# Mutating an antibody against Sm D3

The target is small nuclear ribonucleoprotein Sm D3 from Peronosporaceae.

Target sequence: VGIPTILLHDGEGTIVSIEMKTGETYRGLLDETEDNMNCVMRDAVRTDMNGNTTQVEQVYLRGSQILFIVFPD

Starting antibody Fv, numbered sequentially along each chain: VH: QVQLVESGGGVVQPGRSLRLSCAASGFTFSESDLHWVRQAPGKGLEWVAVIRAVYNRQSYIESVKGRFTISRDNSKNTLYLQMNSLRVEDTAVYYCALQYRSSSSGFENWGQGTLVTVSS VL: DVVMTQSPLSLAVTLGQPASISCRSTQSLQIRPGLYYLNWFQQRPGQSPRRLIYKASNRASGVPDRFSGSESGTDFTLKISRVEAEDVGLYYCMQSLKYPRTFGQGTKVEIK

Structure prediction before any mutation:
């Protein structure tokens, strides 16, 4: 795991970007996190590899499929 | 202490407009999602609209799209509902309801409501 | 839209006896195992609604432990283990997974 557990949980309630190993990116509110990096995002925008965006009200992302998370500030 | 206080209700004729306000305090207004929920006399609850903190995105029930506009003024900690082209079926008590940024379910706090009566 | 159907719509209960209200969703409200976007609200006569249960089974702050929520698939249940006089009122389920948010029709609880 490339991200300390404290940083992950402290990011709850902030807007983050999550890049998936499959290439798509989610940007939205980090709602819930689990120690294994599983995440629930709320009010997210999914961007595919072609740059097409889709609104995603809620999504569960598996930690095993996350490449990295970009925290603001 | 969280407070939500609705105002602006009244009696109006069909086709007219009203603007509802919800004055808020006791929480970080700009980071919260804010909802309007209505209840026609003797009837059940009906969700009407939300304005989300994230990008001020809005959603509405179908029956009010194009007629109602939800908005917020973060400098005044006030939520608004502009209701145009009012119909008799819009008659209801209108509540504002809070969803904290940290809450995935929401509706932790409700105001006391303001009555809108649309009649000819 | 997600349709929420409550039953019964009216319930008369003897003081001190249990009450049970059902709510069924036309779509799954589960985003992951153990996480259900179903909420219960109480509206006492003449008052605003208040939240009783969120995420199907979590009691909101200040809600007595005689209230509990459970789920089985798309079926959700609110139970009051021992009904008190102050429990008279309307009860609504609401799904919070999708917009538009949708409520059940409501269940009126009365003391007989």
């Amino acid at each position: 795991v490339g991200i300390p557990t404290i940083l992950l949980h402290d990011g709850e309630g902030t807007i983050v970007s999550i890049e998936m190993k499959t290439g798509e990116t989610y940007r939205g509110l980090l709602d819930e996190t689990e120690d294994n990096m599983n995440c629930v995002m709320r009010d997210a925008v999914r961007t595919d590899m072609n740059g097409n965006t889709t609104q995603v009200e809620q999504v569960y992302l598996r930690g095993s499929q996350i490449l990295f998370i970009v925290f603001p500030d | 202490q969280v407070q939500l206080v609705e105002s602006g209700g009244g009696v109006v004729q069909p086709g007219r407009s009203l603007r509802l306000s919800c004055a808020a305090s006791g929480f970080t207004f700009s980071e919260s999602d804010l909802h309007w929920v209505r209840q026609a006399p003797g009837k059940g609850l009906e969700w009407v609209a939300v304005i989300r903190a994230v990008y001020n995105r809005q959603s509405y029930i179908e029956s009010v799209k194009g007629r109602f506009t939800i908005s917020r003024d973060n400098s005044k900690n006030t939520l608004y509902l502009q209701m145009n082209s009012l119909r008799v079926e819009d008659t209801a008590v209108y509540y504002c309801a809070l969803q904290y940024r940290s809450s995935s379910s929401g509706f932790e706090n409700w105001g006391q409501g303001t009555l809108v009566t649309v009649s000819s | 839209d997600v349709v929420m159907t409550q039953s019964p719509l009216s319930l008369a209960v003897t003081l001190g006896q249990p009450a049970s209200i059902s709510c069924r969703s036309t779509q799954s409200l589960q985003i992951r195992p153990g996480l259900y976007y179903l909420n219960w609200f109480q509206q006492r006569p003449g008052q605003s609604p208040r939240r009783l249960i969120y995420k199907a089974s979590n009691r909101a702050s200040g809600v007595p432990d005689r209230f509990s929520g459970s789920e089985s698939g798309t079926d959700f249940t609110l139970k009051i283990s021992r009904v008190e006089a102050e429990d008279v009122g309307l009860y609504y389920c609401m799904q919070s997974l999708k917009y538009p948010r949708t409520f059940g029709q409501g269940t009126k609880v009365e003391i007989k």

All structures and binding outcomes here are computed, not measured.

## Round 1: heavy-chain A to F at position 53, S to G at 103

Heavy-chain A53 has no steady contact, and S103 grazes target D31 and R42. Do these mutations make a stronger partner?

Yes, a stronger predicted partner, which becomes the reference, the design to beat. F53 packs against target I15 and L29, and G103's backbone hydrogen-bonds to target D31. Hydrophobic burial and backbone freedom could both contribute.

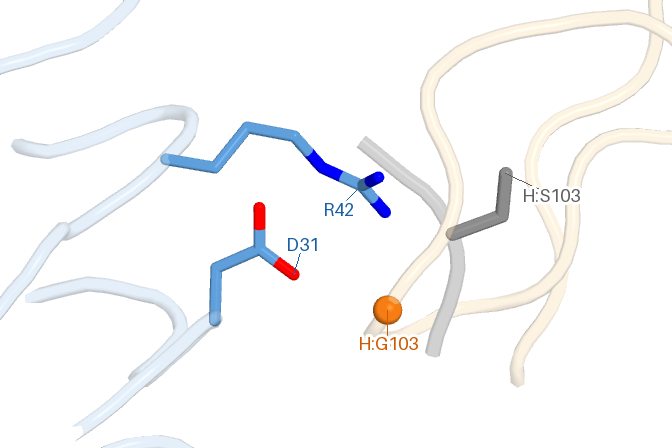
Heavy-chain S to G at 103 beside target D31 and R42, with old side chains gray, new ones orange and target residues blue. Dashes in these pictures mark polar contacts in a single prediction; a bond that most other predictions lack is treated as absent in the text.

## Round 2: light-chain I to R at position 31, Y to W at 37

Light-chain I31 rests on target Q58, V59 and Y60, while Y37 hydrogen-bonds to Q58. Is binding increased, decreased or unchanged?

Sharply decreased, the prediction says, and no reliable pose emerges. Added charge and bulk may not fit this patch.

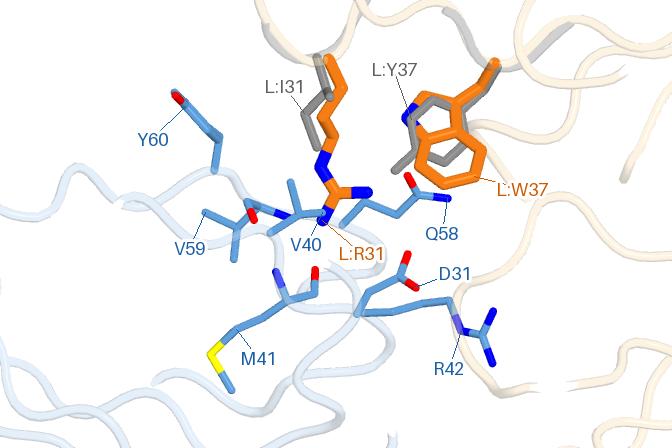
Light-chain I to R at 31 and Y to W at 37, overlaid on the earlier pose near target V40 and Q58 to Y60.

## Round 3: heavy-chain F to I at position 53, R to Q at 57, Q to Y at 99

Heavy-chain F53 covers target I15 and L29, R57 hydrogen-bonds to target Q55 and D43's backbone, and Q99 brushes target R42. What happens to affinity?

Predicted affinity falls. I53 and Q57 keep I15 and Q55 but lose L29 and D43, perhaps through shorter reach. Y99 makes only glancing contact.

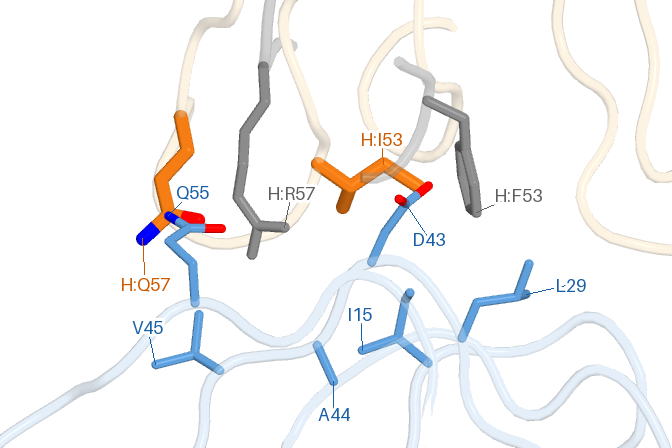
Heavy-chain F to I at 53 and R to Q at 57, near target I15, L29, D43 and Q55.

## Round 4: heavy-chain D to K at position 33, S to R at 102, S to H at 104; light-chain L to Q at 97

Heavy-chain D33 salt-bridges target R42, both serines skim target D31 and R42, and light-chain L97 meets target Q58. Does a stronger partner result?

No, a far weaker one is predicted, without a dependable pose. K33 may repel R42, though any of the four mutations could be responsible.

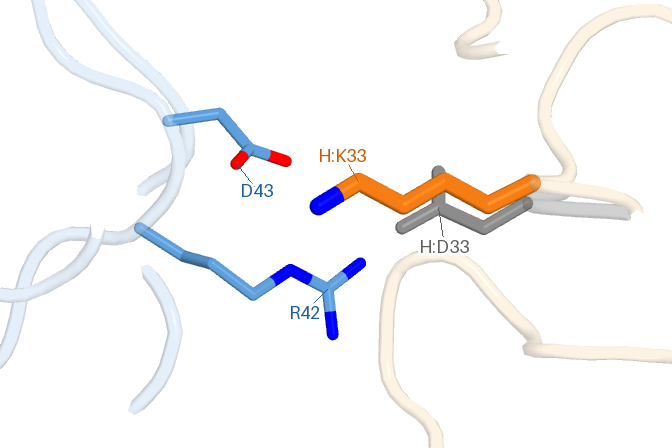
Heavy-chain D to K at 33, overlaid on the earlier pose beside target R42 and D43.

## Round 5: light-chain R to N at position 32

Light-chain R32 salt-bridges target E34 and lies against Y60. Does binding rise, fall or hold with asparagine?

Computed binding falls steeply. The antibody docks differently, with N32 hydrogen-bonding to target D43's backbone. Arginine's charge and length probably help anchor the original pose.

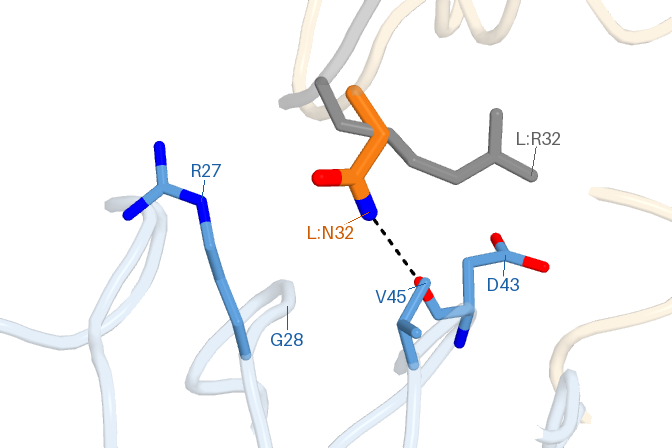
Light-chain R to N at 32 near target R27 and D43, with the old binder overlaid on the new pose.

## Round 6: heavy-chain R to H at position 57, Q to D at 99, R to K at 101; light-chain L to H at 97

Heavy-chain R57 hydrogen-bonds to target D43 and Q55, and R101 to target G13 and R42. Q99 grazes R42, and light-chain L97 touches target Q58. What do the mutations do to affinity?

They reduce predicted affinity. H97 gains a backbone hydrogen bond to Q58, but H57 and K101 keep only faint contacts, and D99 has no steady one. The lost hydrogen bonds likely outweigh the gain.

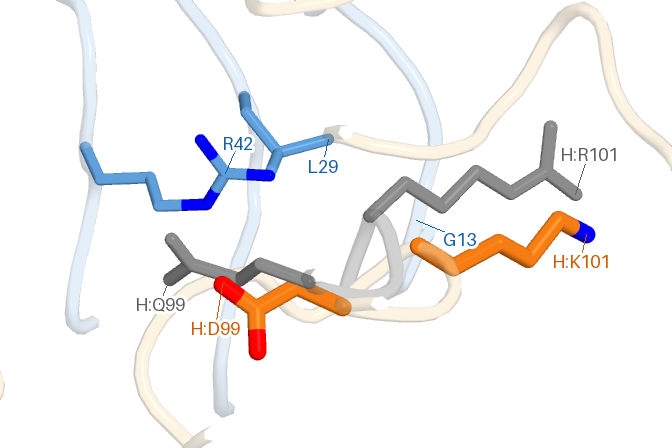
Heavy-chain R to K at 101 and Q to D at 99, near target G13, L29 and R42.

## Round 7: heavy-chain Y to E at position 100, S to Y at 104; light-chain R to I at 32, Y to R at 37

Heavy-chain Y100's backbone hydrogen-bonds to target R42, which S104 brushes. Light-chain R32 and Y37 hold target E34 and Q58. Is this variant a stronger partner?

No, it is modelled as much weaker, with no trustworthy pose. Removing R32, already costly alone, may be part of the reason.

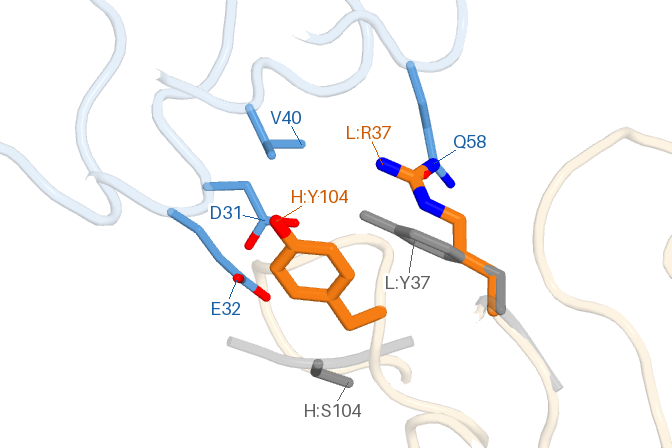
Light-chain Y to R at 37 and heavy-chain S to Y at 104, overlaid on the earlier pose near target D31, E32, V40 and Q58.

## Round 8: light-chain I to L at position 31, Y to K at 99

Light-chain I31 covers target Q58 to Y60, and Y99 meets target E57 through packing and a backbone hydrogen bond. Is binding increased, decreased or unchanged?

Decreased, by prediction. In a different pose, L31 meets target I15, G28 and L29, while K99 salt-bridges target E12 and E32. The new charge may favor this rearrangement.

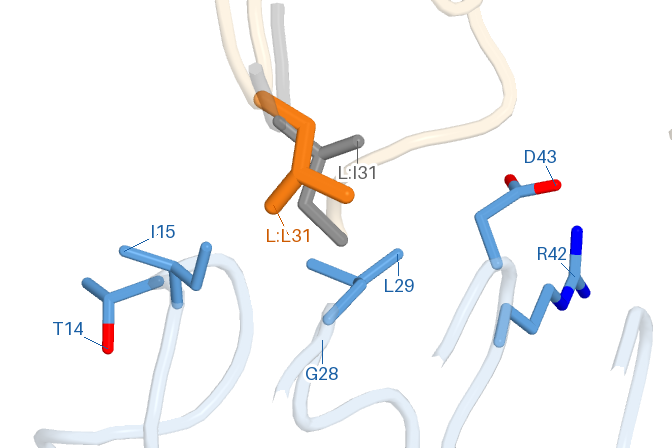
Light-chain I to L at 31 near target I15, G28 and L29, with the old binder overlaid on the new pose.

## Round 9: heavy-chain R to K at position 52, S to H at 102; light-chain I to L at 31, Y to T at 36

Heavy-chain R52 salt-bridges target D43, and S102 skims the surface around target D31. Light-chain I31 covers target Q58 to Y60, while Y36 lacks steady contact. How does affinity respond?

Predicted affinity stays about level, so the reference stands. K52 keeps the bridge, H102 packs against target E12, G13 and D31, and L31 adds target V40. Repulsion between K52 and target R42 may offset these gains.

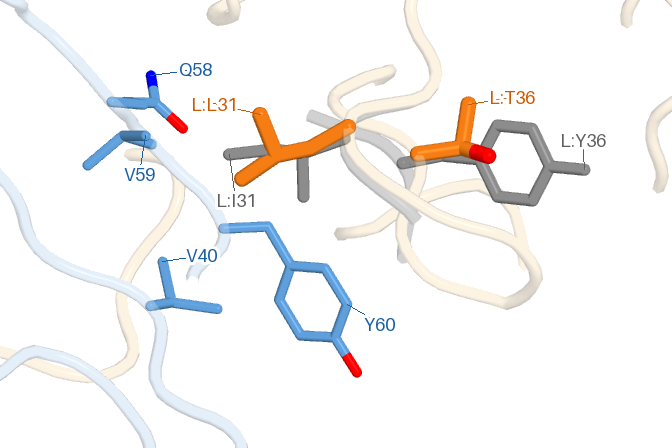
Light-chain I to L at 31 and Y to T at 36, with target V40 and Q58 to Y60.

## Round 10: light-chain Y to T at position 36

Light-chain Y36 has no lasting target contact. Does threonine alone make a stronger partner?

Yes, predicted binding improves, giving a new reference. T36 makes no steady contact either, but light-chain L97 gains a backbone hydrogen bond to target Q58, suggesting an indirect effect.

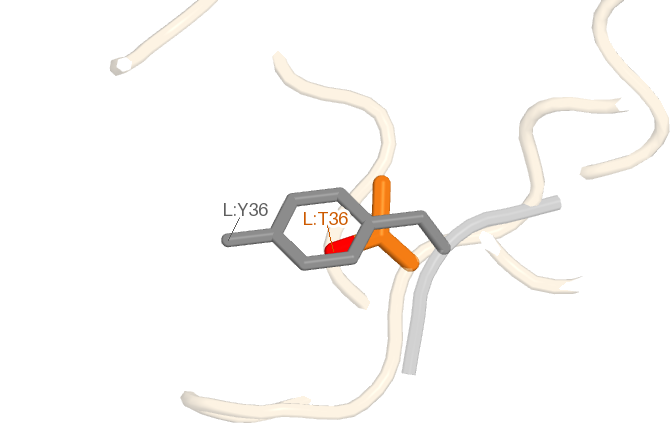
Light-chain Y to T at 36, with no target residue close enough to draw.

## Round 11: heavy-chain Y to W at position 55, S to H at 102; light-chain I to L at 31, L to F at 97

Heavy-chain Y55 grazes target R27, and S102 now rests on target E12 and D31. Light-chain I31 and L97 both engage target Q58. Does binding rise, fall or hold?

Computed binding rises, and all four mutations join the reference. W55 packs against target R27 and V45 and hydrogen-bonds to D43's backbone. H102, L31 and F97 add packing on target G13, V40 and Q58, respectively. Broader coverage plausibly explains the joint gain.

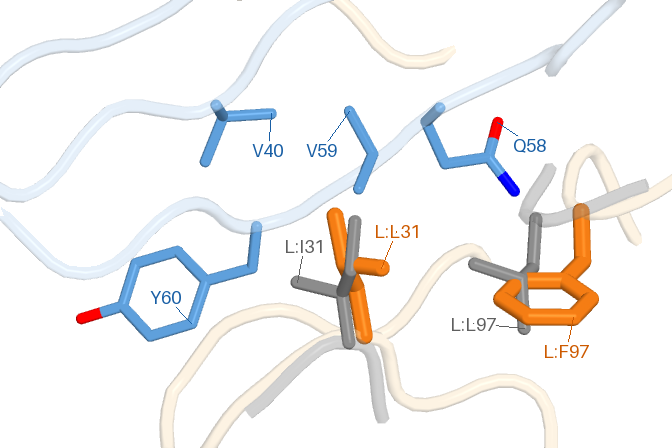
Light-chain I to L at 31 and L to F at 97, beside target V40 and Q58 to Y60.

## Round 12: heavy-chain E to K at position 31, R to S at 52; light-chain S to N at 96

Heavy-chain E31 lacks steady contact, R52 salt-bridges target D43, and light-chain S96 brushes target E57. What happens to affinity?

Predicted affinity rises, making this the reference. S52 gives up the bridge, while K31 and N96 add no contacts. Heavy-chain W55 gains packing on D43, and H102 trades some packing for a hydrogen bond to target D31. These contacts don't clearly explain the improvement.

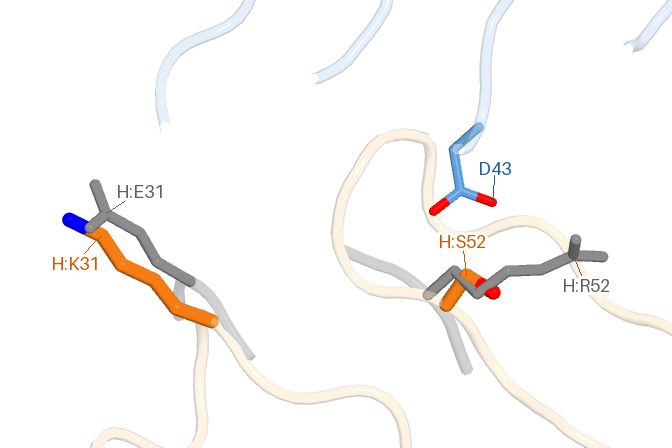
Heavy-chain R to S at 52 and E to K at 31, with target D43.

## Round 13: light-chain Y to L at position 37

Light-chain Y37 lies against target Q58. Does leucine make a stronger partner?

No, a far weaker one is predicted. L37 scarcely reaches Q58, and several heavy-chain contacts rearrange. The flat ring probably supports this interface better than a branched side chain.

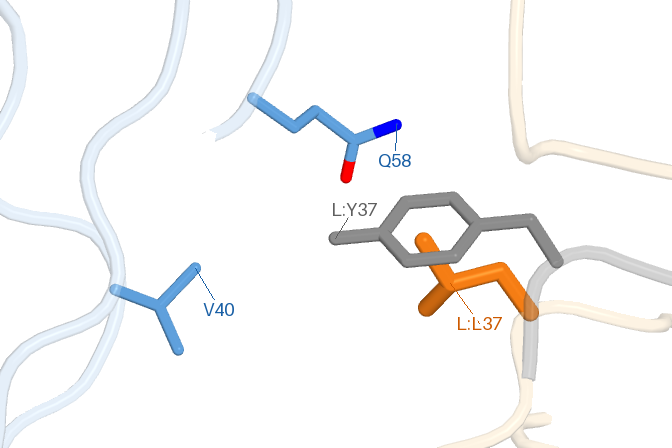
Light-chain Y to L at 37, near target V40 and Q58.

## Round 14: light-chain L to I at position 31, R to G at 32, L to Y at 35, Y to F at 37

Light-chain L31 and L35 touch target V40, R32 salt-bridges target E32 and E34, and Y37 meets target Q58. Is binding increased, decreased or unchanged?

Modelled binding decreases. I31 and F37 preserve their packing, and Y35 hydrogen-bonds to E34. However, G32 forfeits both salt bridges, a likely source of the loss.

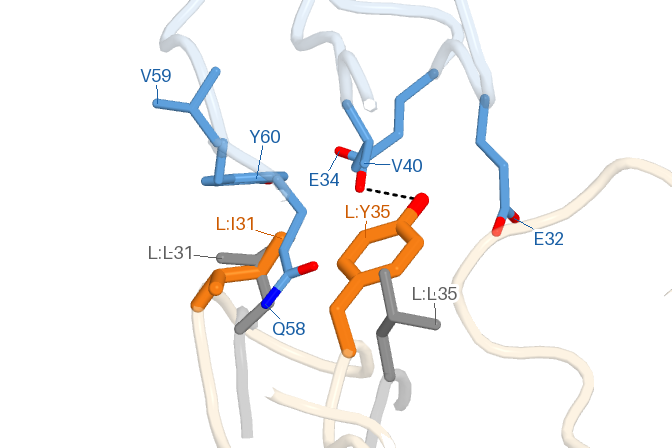
Light-chain L to I at 31 and L to Y at 35, near target E32, E34, V40 and Y60.

## Round 15: light-chain L to Y at position 31, F to L at 97

Light-chain L31 covers target V40 and Q58 to Y60, while F97 holds Q58 through packing and a backbone hydrogen bond. What does this pair do to affinity?

It lowers predicted affinity. Y31 hydrogen-bonds to Q58 but loses V59, and L97 only grazes Q58. A looser fit along this strand may be the cause.

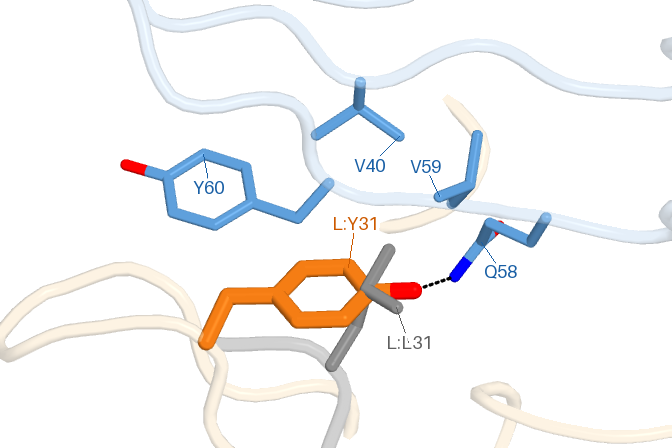
Light-chain L to Y at 31, beside target V40 and Q58 to Y60.

## Round 16: heavy-chain D to Q at position 33, R to E at 101, G to D at 103

Heavy-chain D33 salt-bridges target R42, while the backbones of R101 and G103 hydrogen-bond to target R42 and D31. Is the result a stronger partner?

No, predicted binding is far weaker. The pose shifts: Q33 hydrogen-bonds to target Y60, and E101 and D103 merely brush target Q58 and E57. Losing the bridge and adding acids near an acidic surface may both hurt.

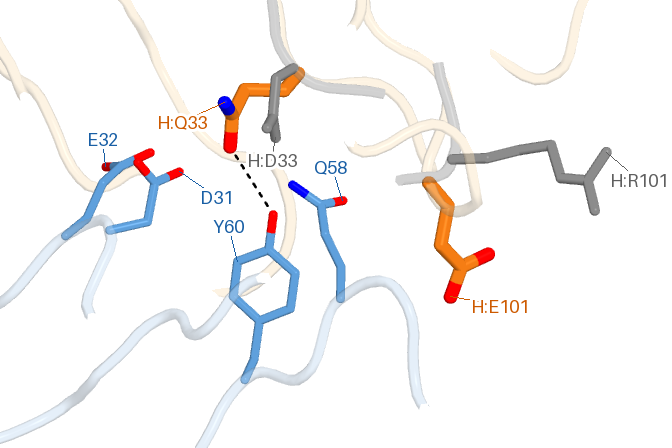
Heavy-chain D to Q at 33 and R to E at 101 near target D31, E32, Q58 and Y60, with the old binder overlaid on the new pose.

## What Sm D3 wants from a binder

The best design combines rounds 1, 10, 11 and 12. It has a confidently modelled interface and is predicted to bind far better than the start.

Final sequence: VH: QVQLVESGGGVVQPGRSLRLSCAASGFTFSKSDLHWVRQAPGKGLEWVAVISFVWNRQSYIESVKGRFTISRDNSKNTLYLQMNSLRVEDTAVYYCALQYRHGSSGFENWGQGTLVTVSS VL: DVVMTQSPLSLAVTLGQPASISCRSTQSLQLRPGLTYLNWFQQRPGQSPRRLIYKASNRASGVPDRFSGSESGTDFTLKISRVEAEDVGLYYCMQNFKYPRTFGQGTKVEIK

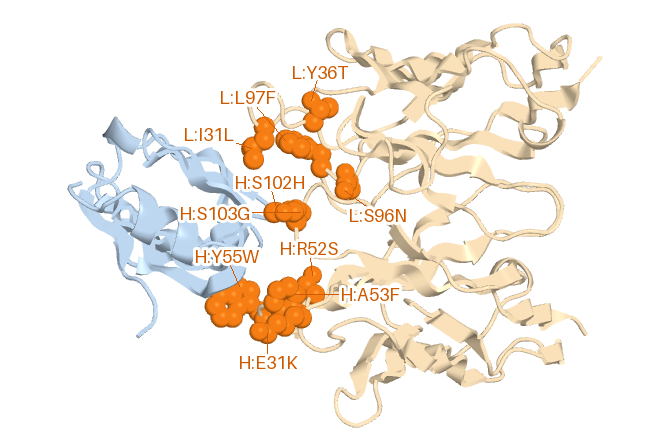
The final complex, with the target pale blue, the binder pale orange and mutated side chains as orange spheres.

On the heavy chain, the predictions favor hydrophobic F53, V54 and W55 over target I15, L29 and R27, with R57 reaching target Q55. Acidic D33 and R101's backbone hold target R42, while H102 and G103 hydrogen-bond to target D31. Most of these choices were tested only in groups.

On the light chain, they favor positive R32 against target E32 and E34, aliphatic L31 across target V40 and Q58 to Y60, and aromatic rings at 37, 97 and 99 beside target Q58 and E57. Threonine at 36 appears to help indirectly.

The clearest things to avoid are losing light-chain R32 and swapping the ring at light-chain 37 for leucine. Variants with new positive charges at light-chain 31, 37 or 99, or reversed charges at heavy-chain 33 or 101, are also predicted to bind worse, though each carries other mutations too.